# Nanobody variants against a phage envelope protein

Target, phage envelope protein: MFTLEQIKQAYDKVKTETDFAIYIQELIDLGIHGYDTFITDGRVVYYGDTDHEVSTAKKYEQLSVAATANKERFIESLVMHEGGQTDYYTFCQQASQSGIAKCRIDIIEMTSTYLTPEGDPIVIEKIPV

Starting nanobody (numbered sequentially): EVQLLESGGGEVQPGGSLRLSCAASGFTFSNSLMSWYRQAPGKQREWVSTIKGDGLTAYAESVKGRFTISRDNAKNTLYLQMSSLRAEDTAVYYCATIFRFSGFPDDGRKTYWGQGTLVTVKP

Backbone model:
């Protein structure tokens, strides 16, 4: 069963942008199929085929999520963040204010899905390799 | 060997227009995330605009409605059309590409910068 220490060891090997594919393959070799990054508190939950999951600690106090999702506002925040305007915590604040609770990364399908607290997909992006 | 080369800067009167270009090489341009940044003398570098590979864009509030980012994937070239220029737009403008490492628990990214092109809006 995979552990946070194994994931950290794989993560620590990544030094450049070209190491990303190696990292993904190491996660697959550990039996990991994806992970959820929680916009609300910064924790990450890794999962595979079984009931086994591992979670990191919270990184910040829980952010409130707006009751109604705003896709257009969220996309603007996302493009600004990806373009380097905002740091990650600022992006999480903006995302939660637009109704986003988490991002699910599926490393089998190579997708990122931004989800409401109810699990409704708002934006799906292909992860470039 | 990511290489970014800006051009098209110069002097212009207030209310005038300029078109900046950035020639890109050393990476797959068509899927890339491309940005313009600027740095006025004595100021920190600030974000101006971003265009994603799929064509989605975003702009800094200070330039919305006046600047248009675009790309020509056949020519591996990023553009910034600037209009209604003001004195506060005077800066060195930098082309950038950002590789984001999706799948990390924290926000990992690597930015590559051009050398910049000077835009001067005369008083």
């Amino acid at each position: 069963m995979f552990t946070l220490e194994q994931i950290k060891q794989a993560y620590d090997k990544v030094k450049t942008e070209t190491d990303f594919a190696i990292y993904i393959q190491e996660l697959i070799d550990l039996g990991i199929h994806g992970y959820d990054t929680f916009i609300t508190d910064g924790r990450v939950v890794y999962y595979g085929d079984t009931d086994h999951e591992v979670s990191t600690a919270k990184k910040y106090e829980q952010l409130s999520v707006a009751a109604t999702a705003n896709k257009e506002r969220f996309i603007e925040s996302l493009v600004m963040h990806e373009g380097g305007q905002t740091d990650y915590y600022t992006f999480c604040q903006q995302a939660s204010q637009s109704g986003i609770a988490k991002c699910r990364i599926d490393i089998i399908e190579m997708t990122s899905t931004y989800l409401t607290p109810e699990g409704d997909p708002i934006v799906i992006e292909k992860i470039p390799v | 060997e990511v290489q970014l080369l800006e051009s098209g800067g110069g002097e212009v009167q207030p209310g005038g227009s300029l078109r900046l270009s950035c020639a890109a090489s050393g990476f797959t341009f068509s899927n890339s995330l491309m940005s313009w940044y600027r740095q006025a003398p004595g100021k920190q570098r600030e974000w101006v605009s971003t265009i994603k590979g799929d064509g989605l864009t975003a702009y800094a509030e200070s330039v919305k409605g006046r600047f248009t980012i675009s790309r020509d994937n056949a020519k591996n070239t990023l553009y910034l059309q600037m209009s209604s220029l003001r004195a506060e737009d005077t800066a060195v403008y930098y082309c950038a590409t950002i590789f984001r490492f999706s799948g990390f628990p924290d926000d990992g990214r690597k930015t590559y910068w051009g050398q910049g092109t000077l835009v001067t809006v005369k008083p």

All structures and effects on binding were computed, and are plausible estimates rather than measurements.

## CDR3 and the supporting loops

L56E with F99P: little predicted change in binding. In CDR2, Glu56 lost the leucine's packing against target Ile75, while in CDR3, Pro99 only grazed target Glu17, where phenylalanine had rested. The binder shifted and its Phe27 reached target Thr16, perhaps compensating. Neither edit was kept.

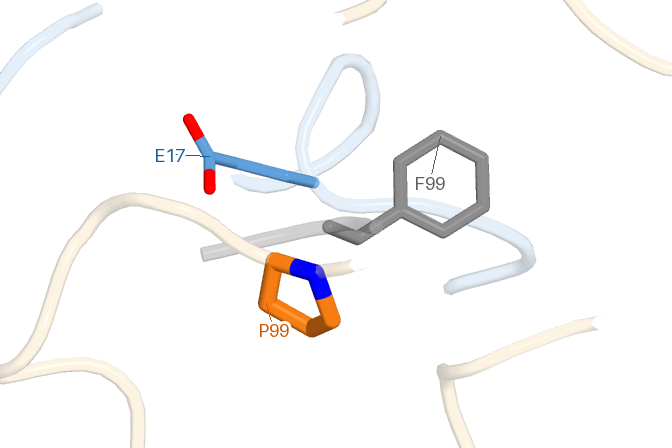
F99P near target Glu17, with the old binder laid onto the new pose (old side chain gray, new orange, target residues blue). The close-ups each come from a single predicted structure, whose polar contacts are dashed; the discussion ignores those that don't recur across predictions.

The expected effect of D107S with Y112W on affinity was negligible. Binder Ser107 lacked the aspartate's hydrogen bond to target His81 and its packing against Tyr88. Binder Trp112 still lay against target Glu17, without the tyrosine's hydrogen bond. These polar contacts seemed dispensable, and the starting design stayed.

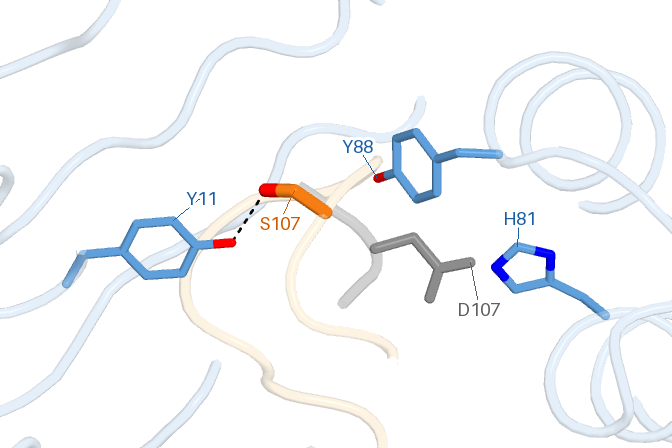
D107S with target Tyr11, His81 and Tyr88.

In the variant carrying L33Y, A58S and F101K, predicted binding was greatly diminished, and the edits were dropped. Binder Leu33 had contacted target Glu82, Ala58 target Val79, and Phe101 target Thr16, Glu17 and Phe20. The new complex could not be modelled reliably. Trading an aromatic ring for a charge may have hurt, but no single edit could be blamed.

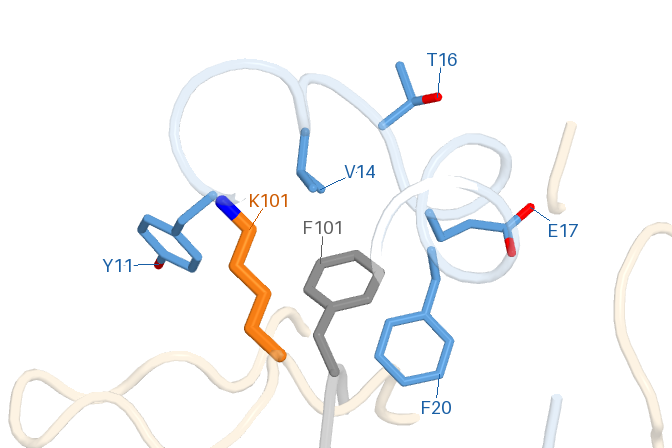
F101K with target Thr16, Glu17 and Phe20.

## The CDR3 tip

F104Y appeared beneficial to modelled binding and was carried forward. Binder Tyr104 kept the phenylalanine's packing against target Tyr11 and also reached Val44, while binder Pro105 moved from target Tyr11 to Tyr88. The hydroxyl's added reach probably suited this pose.

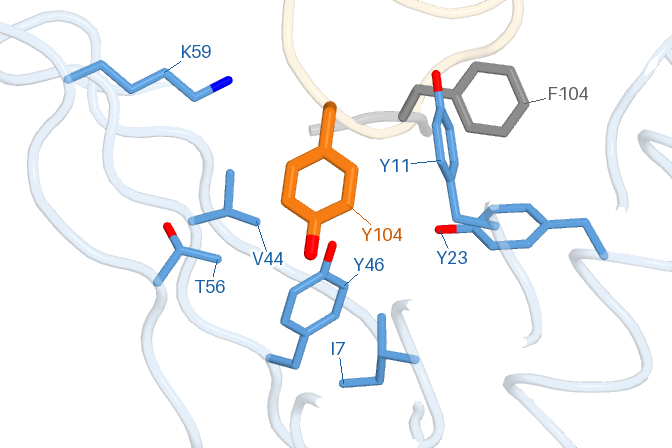
F104Y among target Tyr11, Tyr23, Val44 and Lys59.

The verdict on S32Y with Y104F was reduced predicted binding, so neither was kept. Binder Tyr32, unlike the serine, packed against target Pro128, as did binder Asn31. However, Phe104 gave up target Val44, and undoing the previous edit plausibly explained the decline.

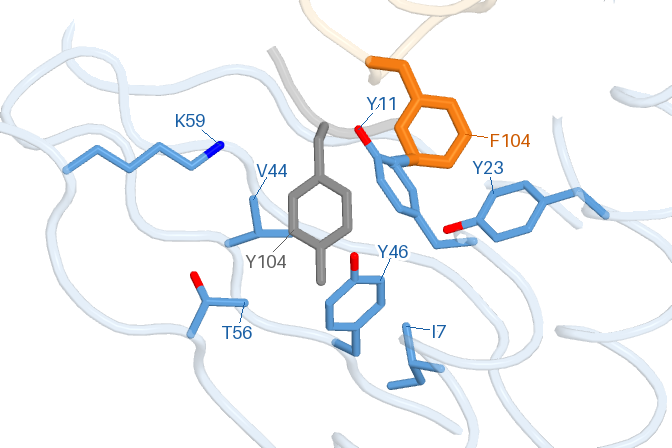
Y104F among target Tyr11, Tyr23, Val44 and Lys59.

Together, Y104F, D107P and K110P in CDR3 strengthened computed binding, giving the best design so far. The pose shifted, and binder Phe104 left target Val44 for a hydrophobic patch of Tyr11, Val14, Phe20 and Tyr23, well suited to a nonpolar ring. Binder Arg100 exchanged its salt bridge to target Glu82 for a hydrogen bond to the His81 backbone. Neither proline made steady contact, and their predecessors had made little or none. They may have acted by restricting the loop's shape, although their contribution was not isolated.

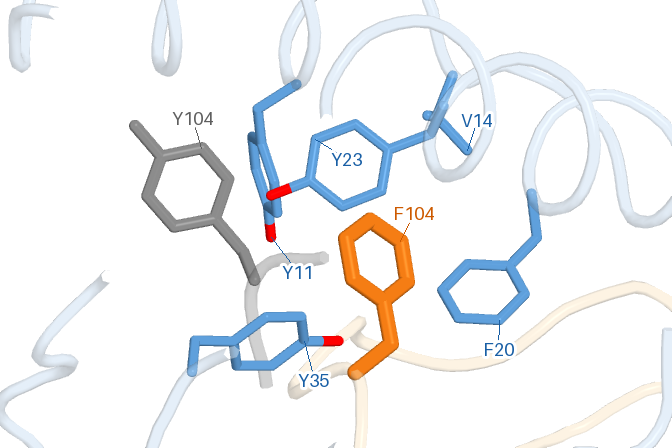
Y104F with target Tyr11, Val14, Phe20 and Tyr23, the old binder overlaid on the new pose.

S102Y: a worse predicted binder, not retained. Binder Ser102 had hydrogen-bonded to target Glu82 and Tyr114. In a shifted pose, the tyrosine instead lay against target Phe20, Ile127 and Pro128, and binder Phe101 lost target Ile105 and Ser112. The serine's polar niche was probably too small for a ring.

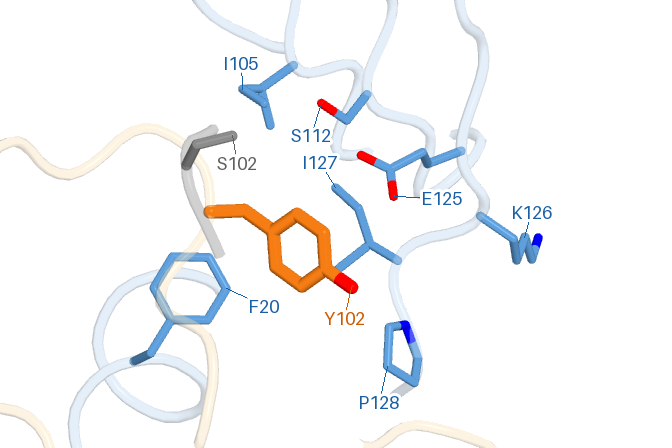
S102Y with target Phe20, Ile127 and Pro128, the old binder overlaid on the new pose.

## Around target His81, Glu82 and Gly83

The predicted effect of L33A with Y112I on affinity was beneficial, and both were carried forward. Binder Ala33 still touched target Glu82, while position 112 made no steady contact before or after. Binder Ser35 gained a hydrogen bond to the backbone of target Gly83, and binder Thr50 and Lys52 packed against target Gly83 and Glu82, respectively. The smaller alanine may have allowed a closer fit, but the edits were not tested separately.

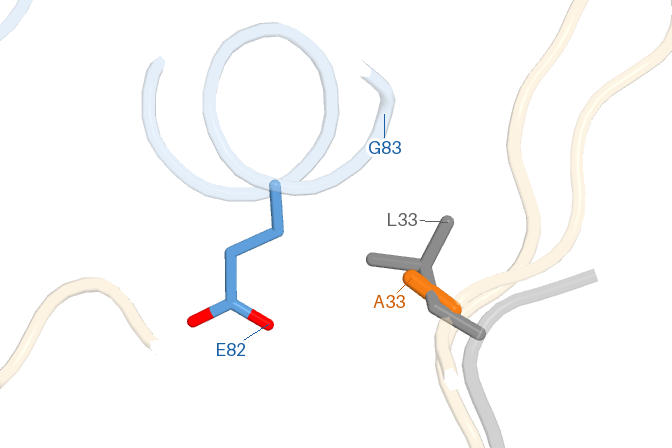
L33A beside target Glu82 and Gly83.

R100L with F104L appeared inconsequential for predicted binding and was not kept. Binder Leu100 lost the arginine's hydrogen bonds to target His81 and Thr86 but still packed against His81 and Glu82. Binder Leu104 covered the same patch as phenylalanine, suggesting that nonpolar bulk sufficed at both sites.

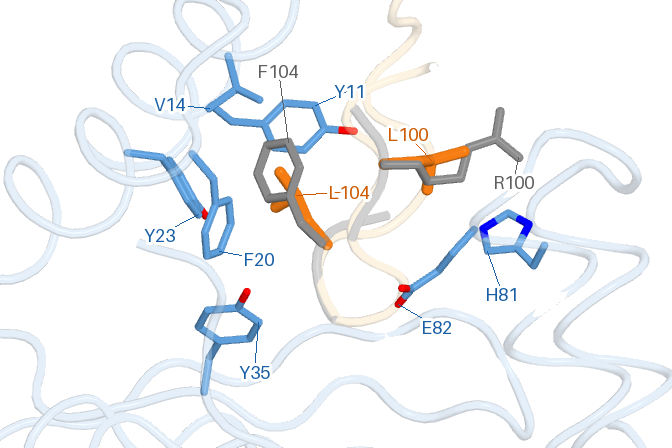
F104L and R100L with target Tyr11, Phe20, His81 and Glu82.

In the T50W variant, modelled binding was sharply diminished, so threonine stayed. Both side chains contacted target Val79 and Gly83, but with tryptophan the pose shifted. Binder Asn31 lost target Pro128, Ala33 lost target Glu82, and Tyr37 lost its hydrogen bond to target Gly83. The bulky indole probably pushed a close-fitting surface out of register.

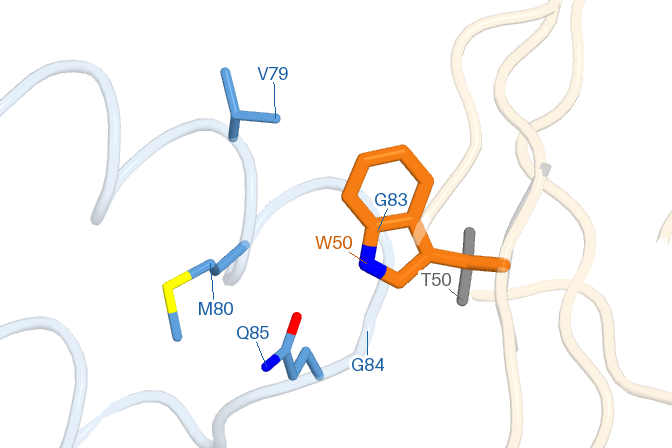
T50W with target Val79, Gly83 and Gly84, the old binder overlaid on the new pose.

For R100S with S102R, the verdict was reduced predicted binding, and both were discarded. Binder Ser100 kept none of the arginine's contacts with target His81, Glu82 and Thr86. Binder Arg102 formed salt bridges with target Glu82 and Glu125 but lost the serine's contacts with Tyr114 and Phe91. Complementary charge apparently could not replace the lost fit.

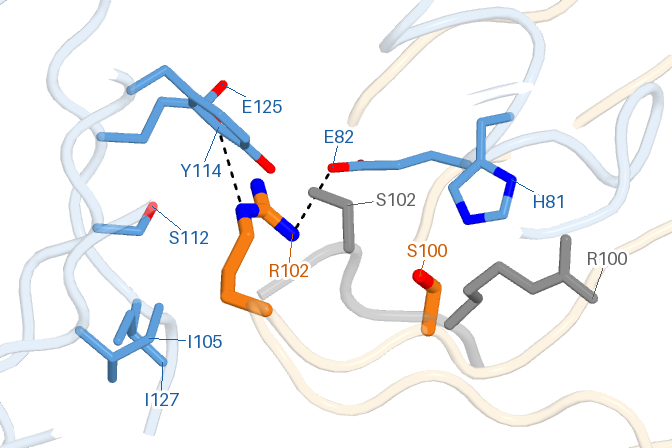
S102R and R100S with target His81, Glu82, Tyr114 and Glu125.

## CDR1, CDR2 and the length of CDR3

F27G in CDR1 with I51V in CDR2 left computed binding essentially as it was. The original side chains had only brushed target Glu17 and Val79, respectively, and their replacements made no lasting contact. Binder Asn31 and Tyr37 gained hydrogen bonds to target Glu17 and Gln85, perhaps offsetting those lost at target Gly83. Neither edit was retained.

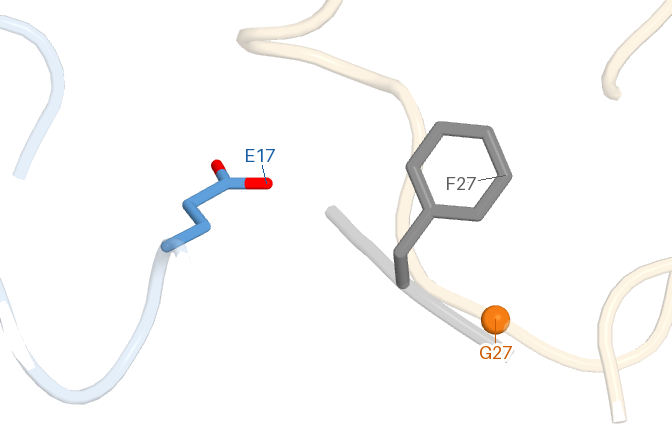
F27G near target Glu17.

S102R with P105G: a weaker binder in the prediction, and not carried forward. Binder Arg102 again lost the serine's hydrogen bonds to target Glu82 and Tyr114, while Gly105 lacked the proline's backbone hydrogen bond to target Tyr11. Glycine may have loosened the loop, although each variant that enlarged position 102 had fared worse.

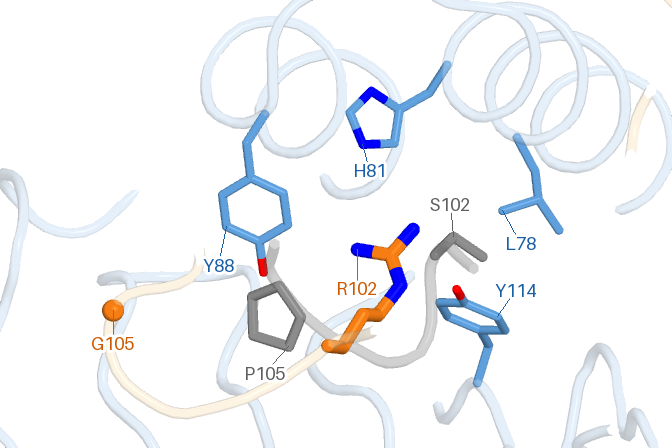
S102R and P105G with target His81, Tyr88 and Tyr114, the old binder overlaid on the new pose.

For S32Y alone, no clear effect on affinity was expected. Where serine had made no steady contact, binder Tyr32 hydrogen-bonded to the backbone of target Glu17. Binder Ser35 meanwhile lost its bond to target Gly83, possibly cancelling the gain. Serine stayed.

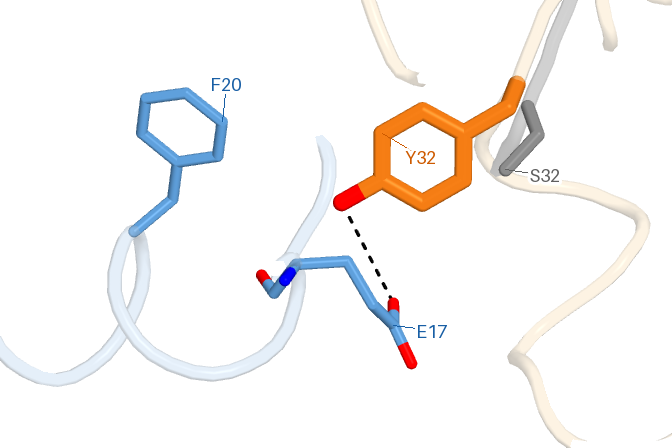
S32Y near target Glu17 and Phe20.

With N31P and P107L, predicted binding was preserved. Binder Pro31 lost the asparagine's contacts with target Pro128 and Val129. Binder Leu107 lay against target Thr16, Glu17 and Phe20, whereas the proline had by then settled against target Tyr11. The exchange seemed roughly even and was not adopted.

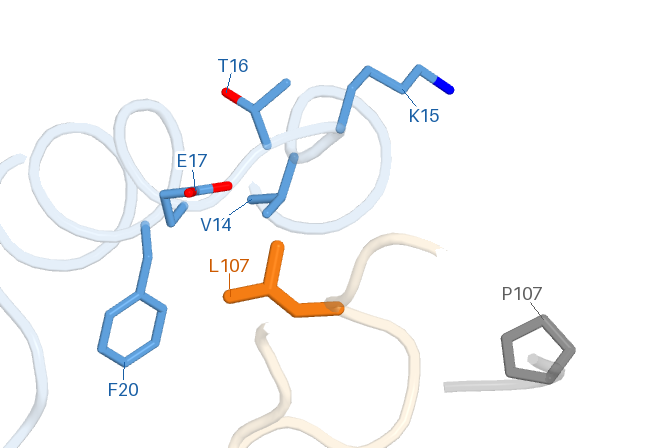
P107L with target Thr16, Glu17 and Phe20, the old binder overlaid on the new pose.

R109K appeared inconsequential for modelled binding and was not kept. The binder's arginine had only skimmed target Val14, Lys15 and Glu17. Lysine retained the positive charge and hydrogen-bonded to the Glu17 backbone, while binder Ser35 again lost its bond to target Gly83.

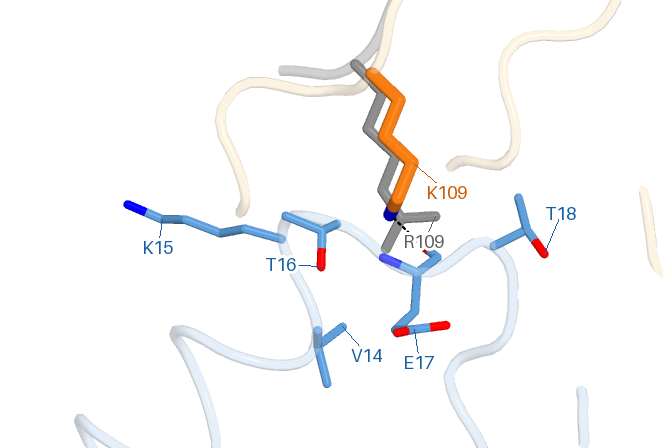
R109K near target Val14, Lys15 and Glu17.

## The whole interface

The best design overall carried L33A, D107P, K110P and Y112I, and was predicted to bind far better than the start, with a confidently modelled interface.

Final sequence: EVQLLESGGGEVQPGGSLRLSCAASGFTFSNSAMSWYRQAPGKQREWVSTIKGDGLTAYAESVKGRFTISRDNAKNTLYLQMSSLRAEDTAVYYCATIFRFSGFPDPGRPTIWGQGTLVTVKP

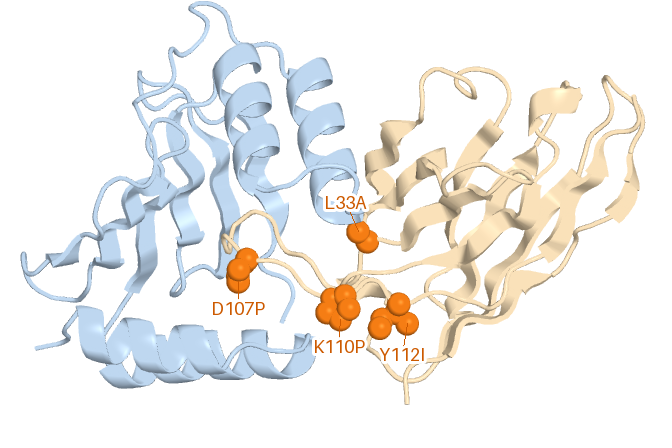
The final complex, with the target pale blue, the binder pale orange and side chains that differ from the start as orange spheres.

The predictions favored a CDR3 with hydrophobic side chains flanking a small polar one. Binder Phe101 lay against target Phe20, Ile105, Ile127 and Pro128, and Ser102 hydrogen-bonded to target Glu82 and Tyr114. Phenylalanine or leucine at binder position 104 covered target Tyr11, Val14, Phe20 and Tyr23, an arrangement that arose with prolines at 107 and 110. Binder position 100 seemed to need enough bulk to reach target His81 and Glu82, but no charge.

Around target Val79 to Gly83, the predictions favored small binder residues, Ala33 and Thr50. These were supported by hydrogen bonds from binder Ser35 and Tyr37 to the target backbone, and by salt bridges from binder Lys52 and Lys64 to target glutamates. Edits at binder positions 27, 31, 51 and 109 made little predicted difference. The changes to avoid were bulky residues at 50 or 102 and, less certainly because they were tested only in combination, a large residue at 33 or a charge at 101.